# Side-chain replacements in a minibinder for a Paracoccus protein

The surface this binder covers combines the target's N-terminal helix and adjoining loop with a second helical region, nearby strands and the C-terminal loop. The target is the UPF0102 protein JJJ17_04145 from Paracoccus, possibly one domain of it, and the binder is a helical minibinder of 93 residues. All structures and binding outcomes here are computed, not measured.

Target sequence: MVAVQELLQLDFGQARKVCPPPIDRARQERGRLAYLSGQFAEDSVARFLQQSGLTVIERRWRGAAGEIDMICRAGSCVVFVEVKRAATHAEAALRLSAAQQGRICLAAQEYCGRLPGGQSTEMRFDLLTVDALGRIEHLENAFGGAFC

Starting binder sequence: FRFAFRAFEKKARYVLRSLRALSPSMSDEFREKVQRLERAFRQFRRSFRELRRESGGDGDGDEQRRQLLERYRFAFRLLYREIQAALRRELQQ

Computed backbone of the complex, before any changes:
């Protein structure tokens, strides 16, 4: 019992600032249905990102190197979002392979090459996870290293 | 990041050892959540070793290691919250 109290007080620190939206039973059930249907999952993700203050610019944008799930804007920064679905958020977060990261980075460079700022465009690569209940978590600046 | 990796690894080892000690007296749900945390820790160690081998020690390699650590810290925080919720529920019973 004493060790249990310590375990209840421990955390793994701040990995990112997470401001989850208020939980709503109707929203939670819609999220679960969206997980089972890929089309509804995409709409739920877009709504989540908009509620988080991002402007959604493109969905399923296809470049020569690969497809980007969502392209958003946060002020002057272009935010490339990879969406991962699994039974749990942790499993989803761990499905981001190095090969996939590379393909997304190349596609992002292609996209930004079309913009007025070109390769000088500020970029950010975010991870968005969806669990079996359709609940969404957001990890900003999750990959992309030295920006490809 | 000289302390961040070692601090995370030490805390994760302590937590996992403590949770395993509790698992025999807990529900199957609790034990499954602990197993998920164990798998994530093993995957973290494997991924970090591979990343260190491939990227060397330049500034880009340091950012990649930081991003890897942050993804696993994120996953651990979420998994651990679920374990803590399960602990609280079982203590109420």
């Amino acid at each position: 019992m004493v060790a249990v109290q310590e375990l209840l007080q421990l955390d793994f620190g701040q990995a990112r600032k997470v401001c989850p939206p208020p939980i709503d039973r109707a929203r939670q059930e819609r999220g679960r249905l969206a997980y089972l249907s890929g089309q509804f999952a995409e709409d739920s993700v877009a709504r989540f990102l908009q509620q988080s203050g991002l402007t959604v610019i493109e969905r399923r944008w296809r470049g020569a190197a690969g497809e980007i799930d969502m392209i958003c804007r946060a002020g002057s920064c272009v935010v490339f979002v990879e969406v991962k679905r699994a039974a749990t958020h942790a499993e989803a977060a761990l499905r981001l392979s190095a090969a996939q990261q590379g393909r997304i980075c190349l596609a992002a460079q292609e996209y930004c090459g079309r913009l007025p700022g070109g390769q000088s465009t500020e970029m950010r690569f975010d991870l968005l996870t969806v669990d079996a209940l359709g609940r969404i978590e957001h990890l900003e600046n999750a990959f992309g290293g030295a920006f490809c | 990041f000289r302390f961040a990796f070692r601090a995370f690894e030490k805390k994760a080892r302590y937590v996992l050892r403590s949770l395993r000690a509790l698992s025999p007296s807990m529900s199957d749900e609790f034990r499954e959540k602990v197993q998920r945390l164990e798998r994530a820790f093993r995957q973290f160690r494997r991924s970090f070793r591979e990343l260190r081998r491939e990227s060397g020690g330049d500034g880009d390699g340091d950012e990649q290691r930081r991003q890897l650590l942050e993804r696993y810290r994120f996953a651990f925080r979420l998994l651990y919250r679920e374990i803590q919720a399960a602990l609280r529920r079982e203590l109420q019973q």

Each variant is built on the baseline, the best design so far, and compared with it. Replacements always refer to the binder, whose starting form has no reliably modelled position on the target.

## 1. E63R+R71Q

Is any binding penalty predicted from E63R+R71Q?

Result: Yes, a penalty, so the baseline stays. These replacements reverse one charge and remove another on binder helix 3. Neither design docks convincingly, so contacts cannot explain the loss or assign it to either replacement.

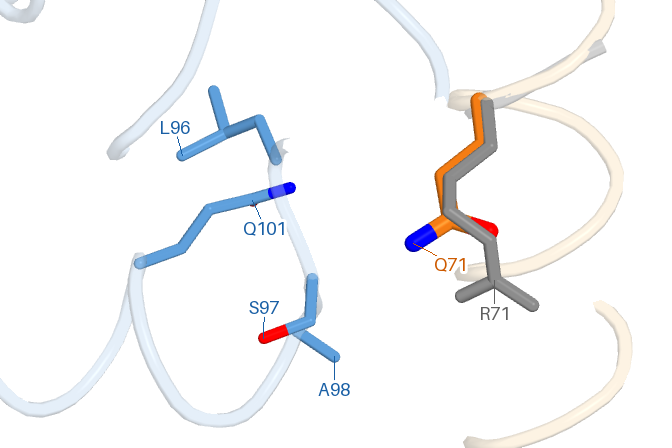
R71Q near target L96, S97, A98 and Q101, with the old binder laid onto the new pose; close-ups show the old side chain gray, the new one orange and target residues blue. The close-ups each come from a single predicted structure, whose polar contacts are dashed; a bond that most other predictions lack is treated as absent in the text.

## 2. Q67M

Assess whether Q67M is expected to gain or lose affinity for the target.

Result: It is predicted to lose affinity and is set aside. Methionine lacks the hydrogen-bonding amide of this helix 3 glutamine, but with both placements uncertain, no particular contact can be blamed.

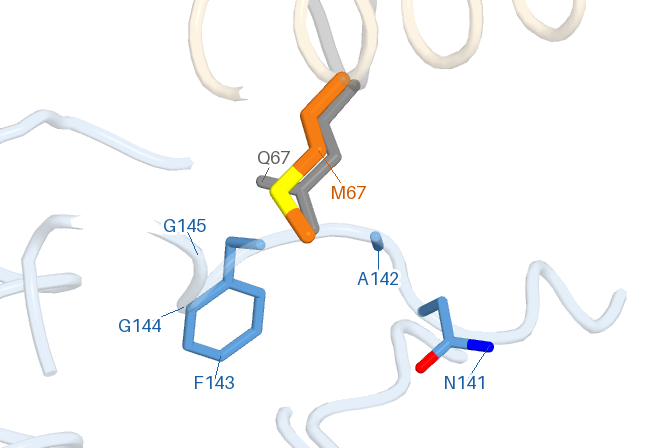
Q67M with target residues N141 to G145.

## 3. V15A

Does V15A make the modelled association less stable?

Result: No, it becomes more stable, and V15A enters the baseline. The binder now docks credibly, with the helix 1 alanine against target F12. Valine branches close to the backbone and suits helices less well, so it may have hindered this fit.

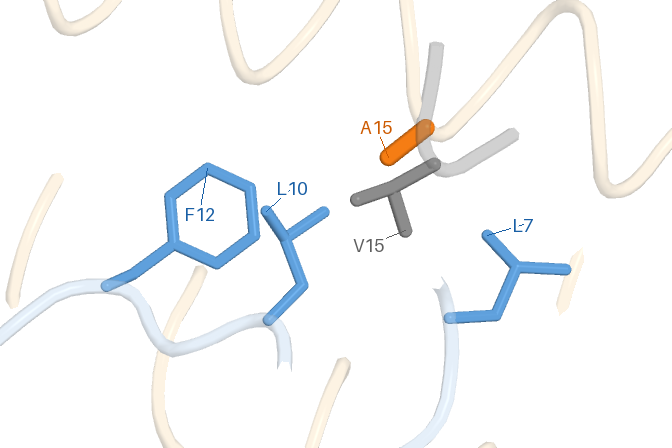
V15A with target L7, L10 and F12.

## 4. Y80E

Is the Y80E version predicted to bind better than the baseline?

Result: No, they are on par, and Y80 stays. This helix 3 tyrosine hydrogen-bonds to the backbone of target L7 and touches L10 and F12, whereas glutamate meets only L8. Other contacts come and go, and the gains, including a salt bridge from binder R81 to target E137, may offset the losses.

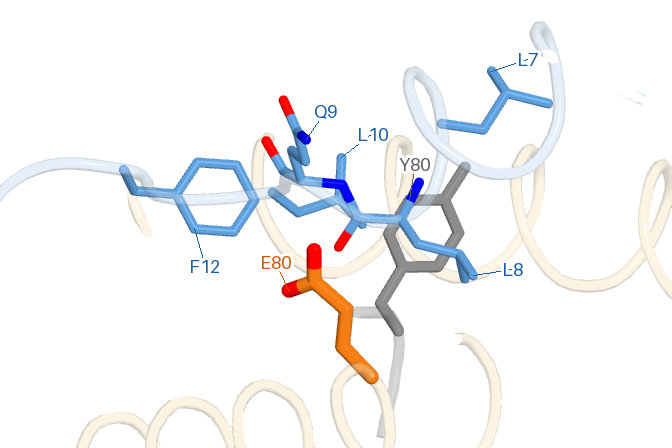
Y80E with target L7, L8, L10 and F12.

## 5. L87F

Does L87F carry a computed binding penalty?

Result: Yes, and the leucine is kept. Both side chains lie against target V4 and L8 from helix 3, but binder L22 loses target V4 and binder F74 loses target A15. The rigid ring may be too bulky, displacing other contacts.

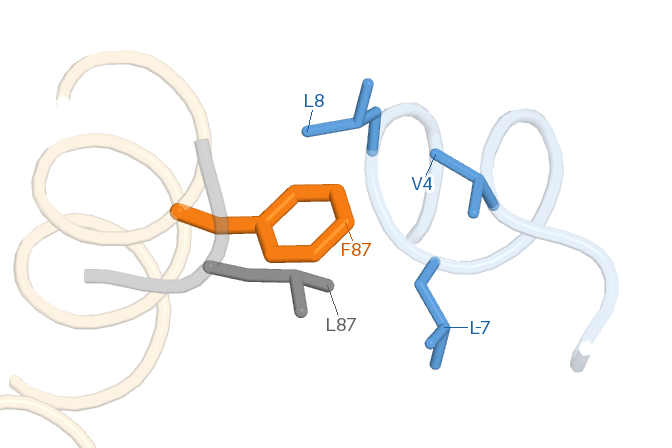
L87F with target V4, L7 and L8.

## 6. L87I

Is L87I expected to gain or lose affinity?

Result: Probably neither, so the baseline is unchanged. Isoleucine keeps target L8 and trades V4 for L7, while binder L22 and R73 lose their contacts with target V4 and F12, respectively. A leucine-sized aliphatic group seems to suit this nonpolar helix face better than a ring.

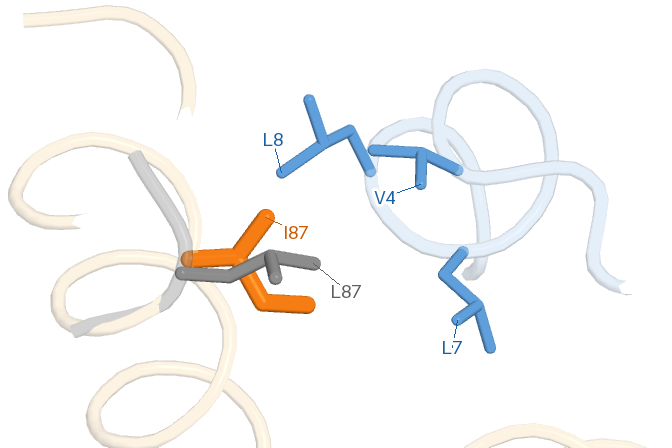
L87I with target V4, L7 and L8.

## 7. L19V+F74K

Is association predicted to be less stable with L19V+F74K?

Result: Yes, far less stable, and neither is adopted. In the baseline, binder L19 on helix 1 touches target L7, and binder F74 on helix 3 spans target A15, H89, A93, E137 and L139. The variant has no dependable placement. Shortening one hydrophobic side chain and charging the other could both hurt, but their shares are unknown.

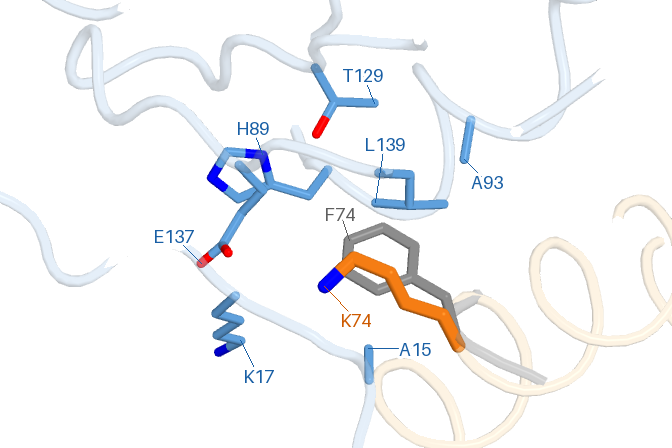
F74K near target H89, A93, E137 and L139, with the variant laid onto the earlier design's pose.

## 8. A40I

Should the A40I version be a better binder than the baseline?

Result: Yes, it is predicted to be better, and A40I is carried forward. Alanine on helix 2 only grazes target L94, while isoleucine rests against it, plausibly filling a hydrophobic gap. Binder F74 and L78 also gain target H138 and E137, respectively, although some contacts disappear, including binder Q43's hydrogen bond to the target L94 backbone.

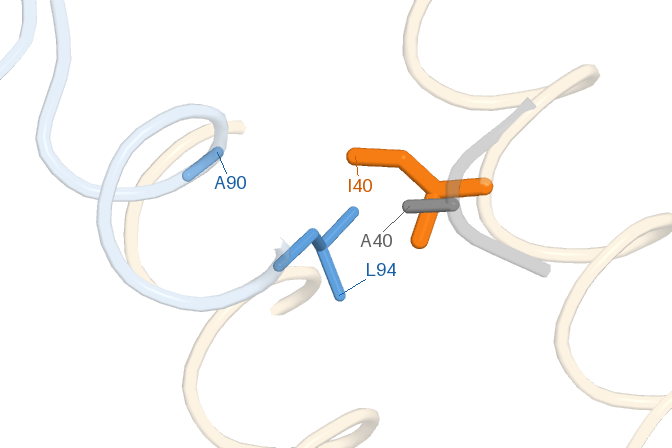
A40I with target A90 and L94.

## 9. Y14W

Any predicted binding penalty from Y14W?

Result: None, and no bonus either, so Y14 remains. This helix 1 tyrosine hydrogen-bonds to target E6 and touches L10. Tryptophan gives up the bond but covers E6, L7 and L10, apparently an even exchange.

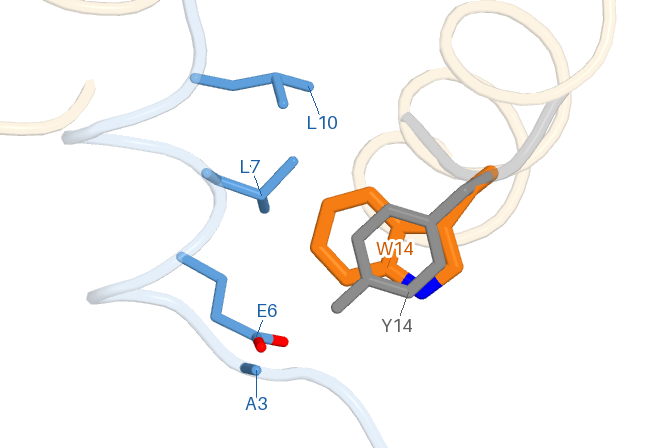
Y14W with target E6, L7 and L10.

## 10. R71K

Assess the effect of R71K on predicted affinity.

Result: Affinity is expected to fall, and R71 is retained. From helix 3, arginine lies along target L139 and A142 and hydrogen-bonds to the A142 backbone. Lysine merely brushes target A93, L96 and L139, and binder R77 loses target G13. Since the charge is unchanged, arginine's reach and broad hydrogen-bonding tip probably matter.

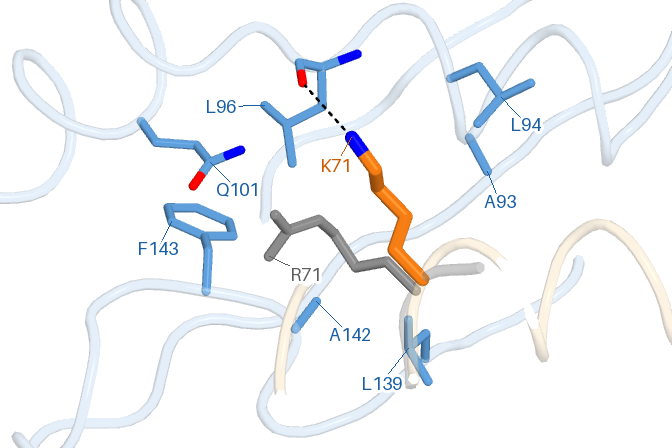
R71K with target A93, L96, L139 and A142.

## 11. Y72K

Does Y72K destabilize the modelled complex?

Result: No, association becomes more stable, and Y72K joins the baseline. The helix 3 tyrosine touches target L94, whereas lysine has no lasting partner on the target. Elsewhere, binder E63 reaches target A146, binder E82 meets target T88, and binder R81 forms a salt bridge with target E137. Removing the ring may let the helix settle more favorably.

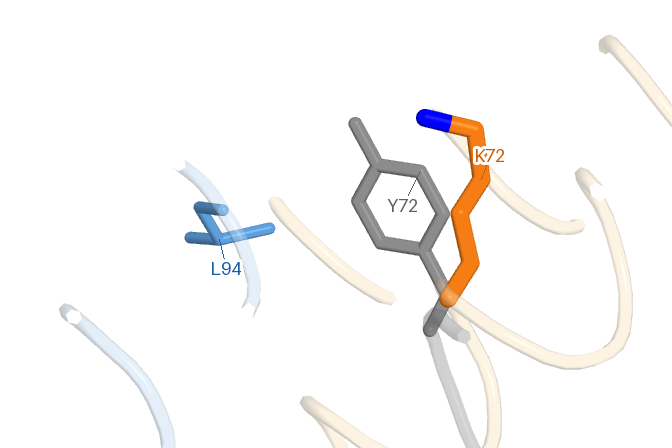
Y72K with target L94.

## 12. Q67F+E82M

Does Q67F+E82M give a better predicted binder than the baseline?

Result: No, a far poorer one, which is discarded. Baseline Q67 hydrogen-bonds to target N141 and the backbone of F143, G144 and G145, while binder E82, also on helix 3, touches target T88. The variant no longer docks convincingly. Phenylalanine cannot supply those side-chain hydrogen bonds, a plausible cause, though E82M may contribute.

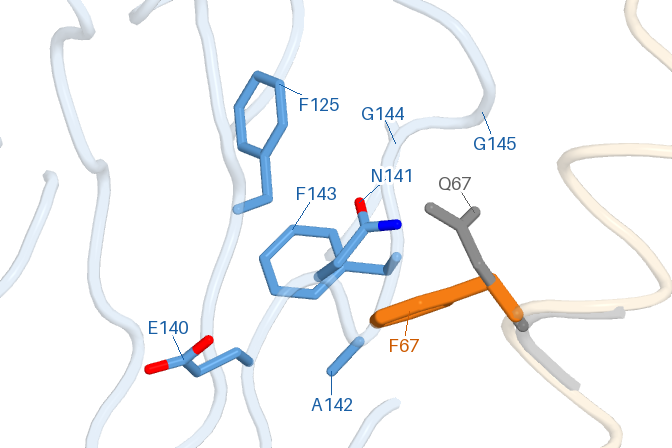
Q67F near target N141 to G145, with the variant laid onto the earlier design's pose.

## 13. F74A

Is a binding penalty expected from F74A?

Result: Yes, so F74 stays. Its ring covers target A93, E137, H138 and L139, whereas alanine scarcely reaches A93, L127 and L139. The binder shifts: its Q67 gains target A98 and Q101, but its I40 leaves target L94, and its D60 and E63 lose contacts with the target's C-terminal loop. The ring seems to hold the binder in register.

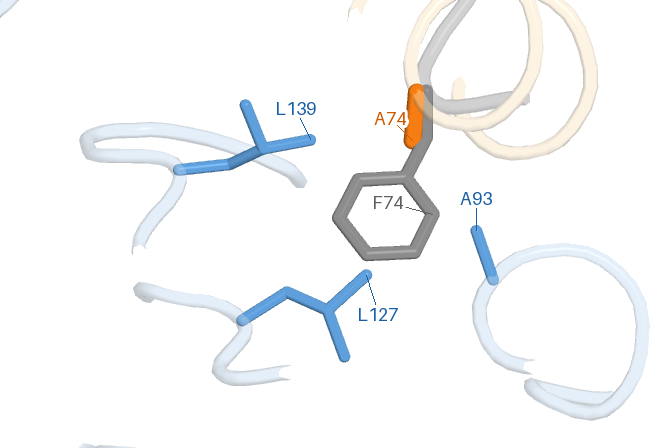
F74A with target A93, L127 and L139, the old binder laid onto the new pose.

## 14. A12L

Is A12L predicted to gain or lose affinity?

Result: Its predicted affinity drops sharply, and it is not kept. Alanine on helix 1 sits at the edge of target F12. Leucine makes fuller contact, but binder A15 and F76 both lose theirs with that ring. The larger side chain probably crowds an already well-fitted site.

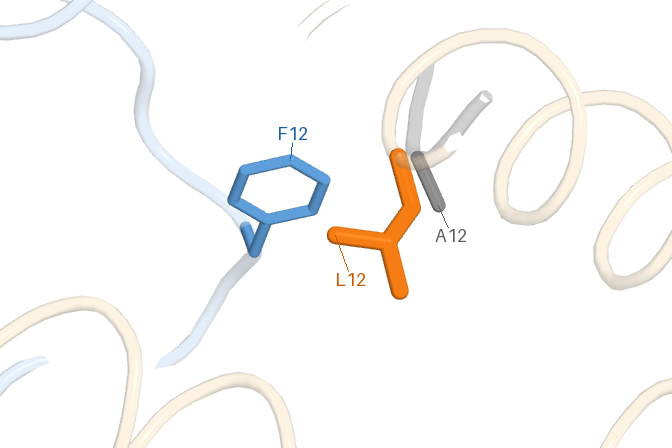
A12L with target F12.

## 15. A15M

Does A15M make the computed association less stable?

Result: No, stability is about the same, and alanine stays. Methionine keeps target F12 and adds V2, L7 and L10. Binder R71 gains target L96, but binder K11 loses target L10 and binder Y14 loses its bond to target E6. Since a long, flexible side chain fits here, valine's earlier difficulty more likely reflects branching than size.

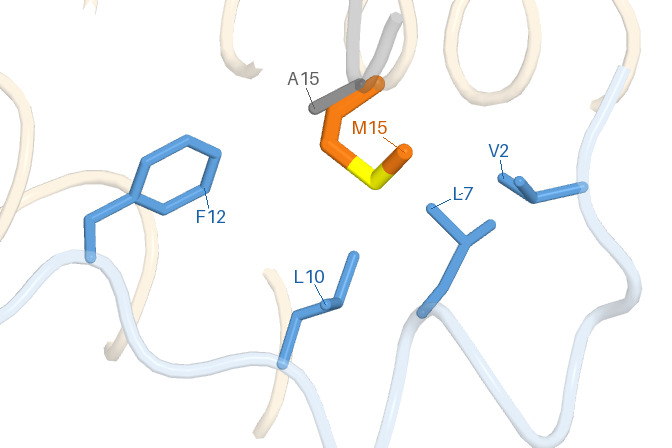
A15M with target V2, L7, L10 and F12.

## 16. D62F+Q84K

Is the D62F+Q84K version expected to outperform the baseline?

Result: Yes, it is the better predicted binder, and both helix 3 replacements are adopted. Position 62 has no persistent target contact before or after. K84 keeps glutamine's contact with target L8 and its hydrogen bonds to the L8 and L10 backbone, but drops the one to L7. Binder R71 gains target L96, while binder D60 loses its bond to the target A146 backbone. These contacts do not clearly explain the gain, and neither replacement can be credited alone.

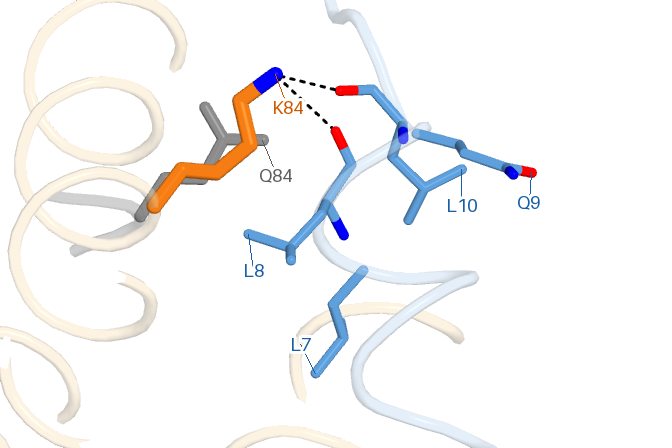
Q84K with target L7, L8, Q9 and L10.

## 17. E63R+Q67M

Any modelled binding penalty from E63R+Q67M?

Result: Yes, a large one, so the baseline holds. Binder R63 hydrogen-bonds to the backbone of target G145, which glutamate simply touches. Binder M67 lies against target A142, F143 and G145 but makes none of glutamine's hydrogen bonds, and binder R71 loses target L96. Leaving the loop's polar groups unpaired probably hurts, consistent with Q67M alone, though E63R may share the blame.

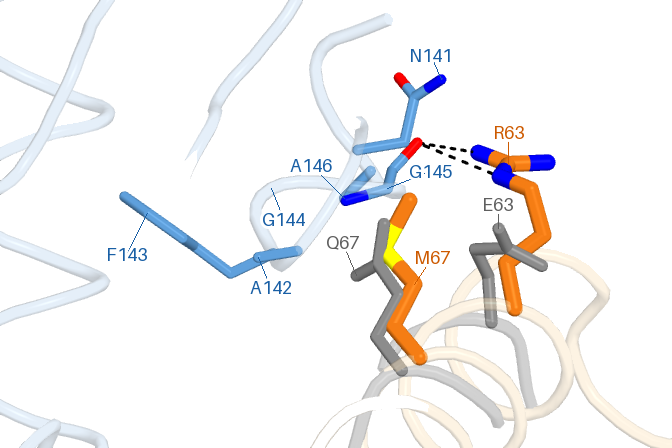
E63R+Q67M with target residues N141 to A146.

## 18. L91A

Assess whether L91A is expected to gain or lose affinity.

Result: Predicted affinity holds about level, and the baseline keeps L91. Both side chains touch target V4 from the end of helix 3, and binder R77 gains target Q14. Leucine's extra bulk appears dispensable here.

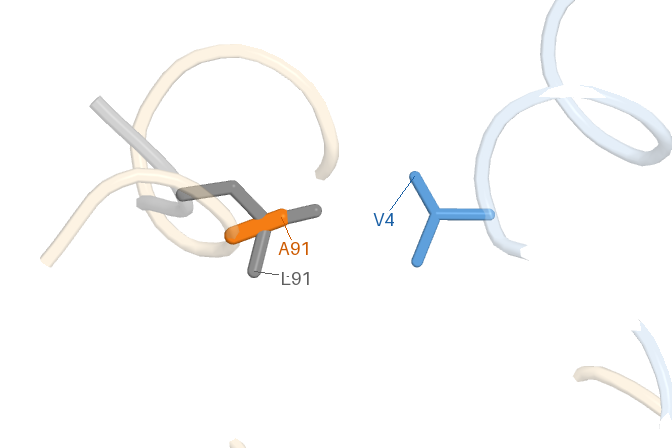
L91A with target V4.

## What this target wants

The best design overall carries V15A+A40I+D62F+Y72K+Q84K. It is predicted to bind far better than the start, with a confidently modelled interface.

Final binder sequence: FRFAFRAFEKKARYALRSLRALSPSMSDEFREKVQRLERIFRQFRRSFRELRRESGGDGDGFEQRRQLLERKRFAFRLLYREIKAALRRELQQ

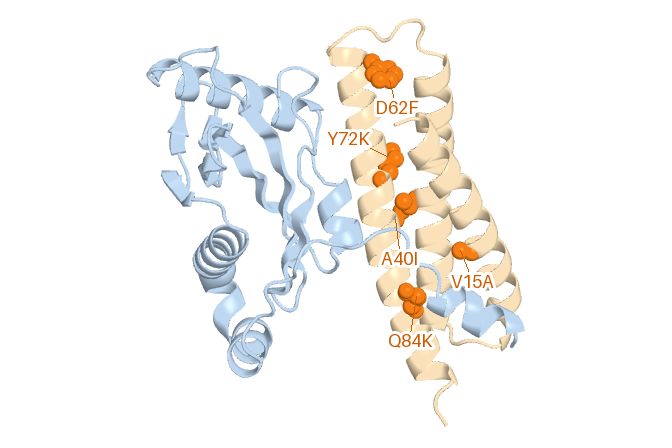
The whole final complex, with the target pale blue, the binder pale orange and side chains that differ from the start as orange spheres.

Along the target's C-terminal loop, the predictions favor hydrogen-bonding side chains: glutamine at binder position 67 for target N141 and the F143 to G145 backbone, and arginine at 71 for the target A142 backbone. Beside them, they favor a large hydrophobic ring at binder 74, over target A93 and E137 to L139, and isoleucine at binder 40 against target L94. At binder 72, lysine is preferred to tyrosine despite making less contact.

On the target's N-terminal helix and loop, the predictions favor close, uncrowded nonpolar packing: alanine at binder 12, alanine or methionine at 15, and leucine or isoleucine at 87. Binder K84 adds backbone hydrogen bonds here, though its benefit is seen only together with F62. Binder positions 14, 80 and 91 tolerate the replacements tried.

The predictions argue against hydrophobic replacements at binder 67, lysine at 71, alanine at 74, valine at 15, and extra bulk at 12 or 87. An added contact appears worthwhile only when it leaves the rest of the binder well seated.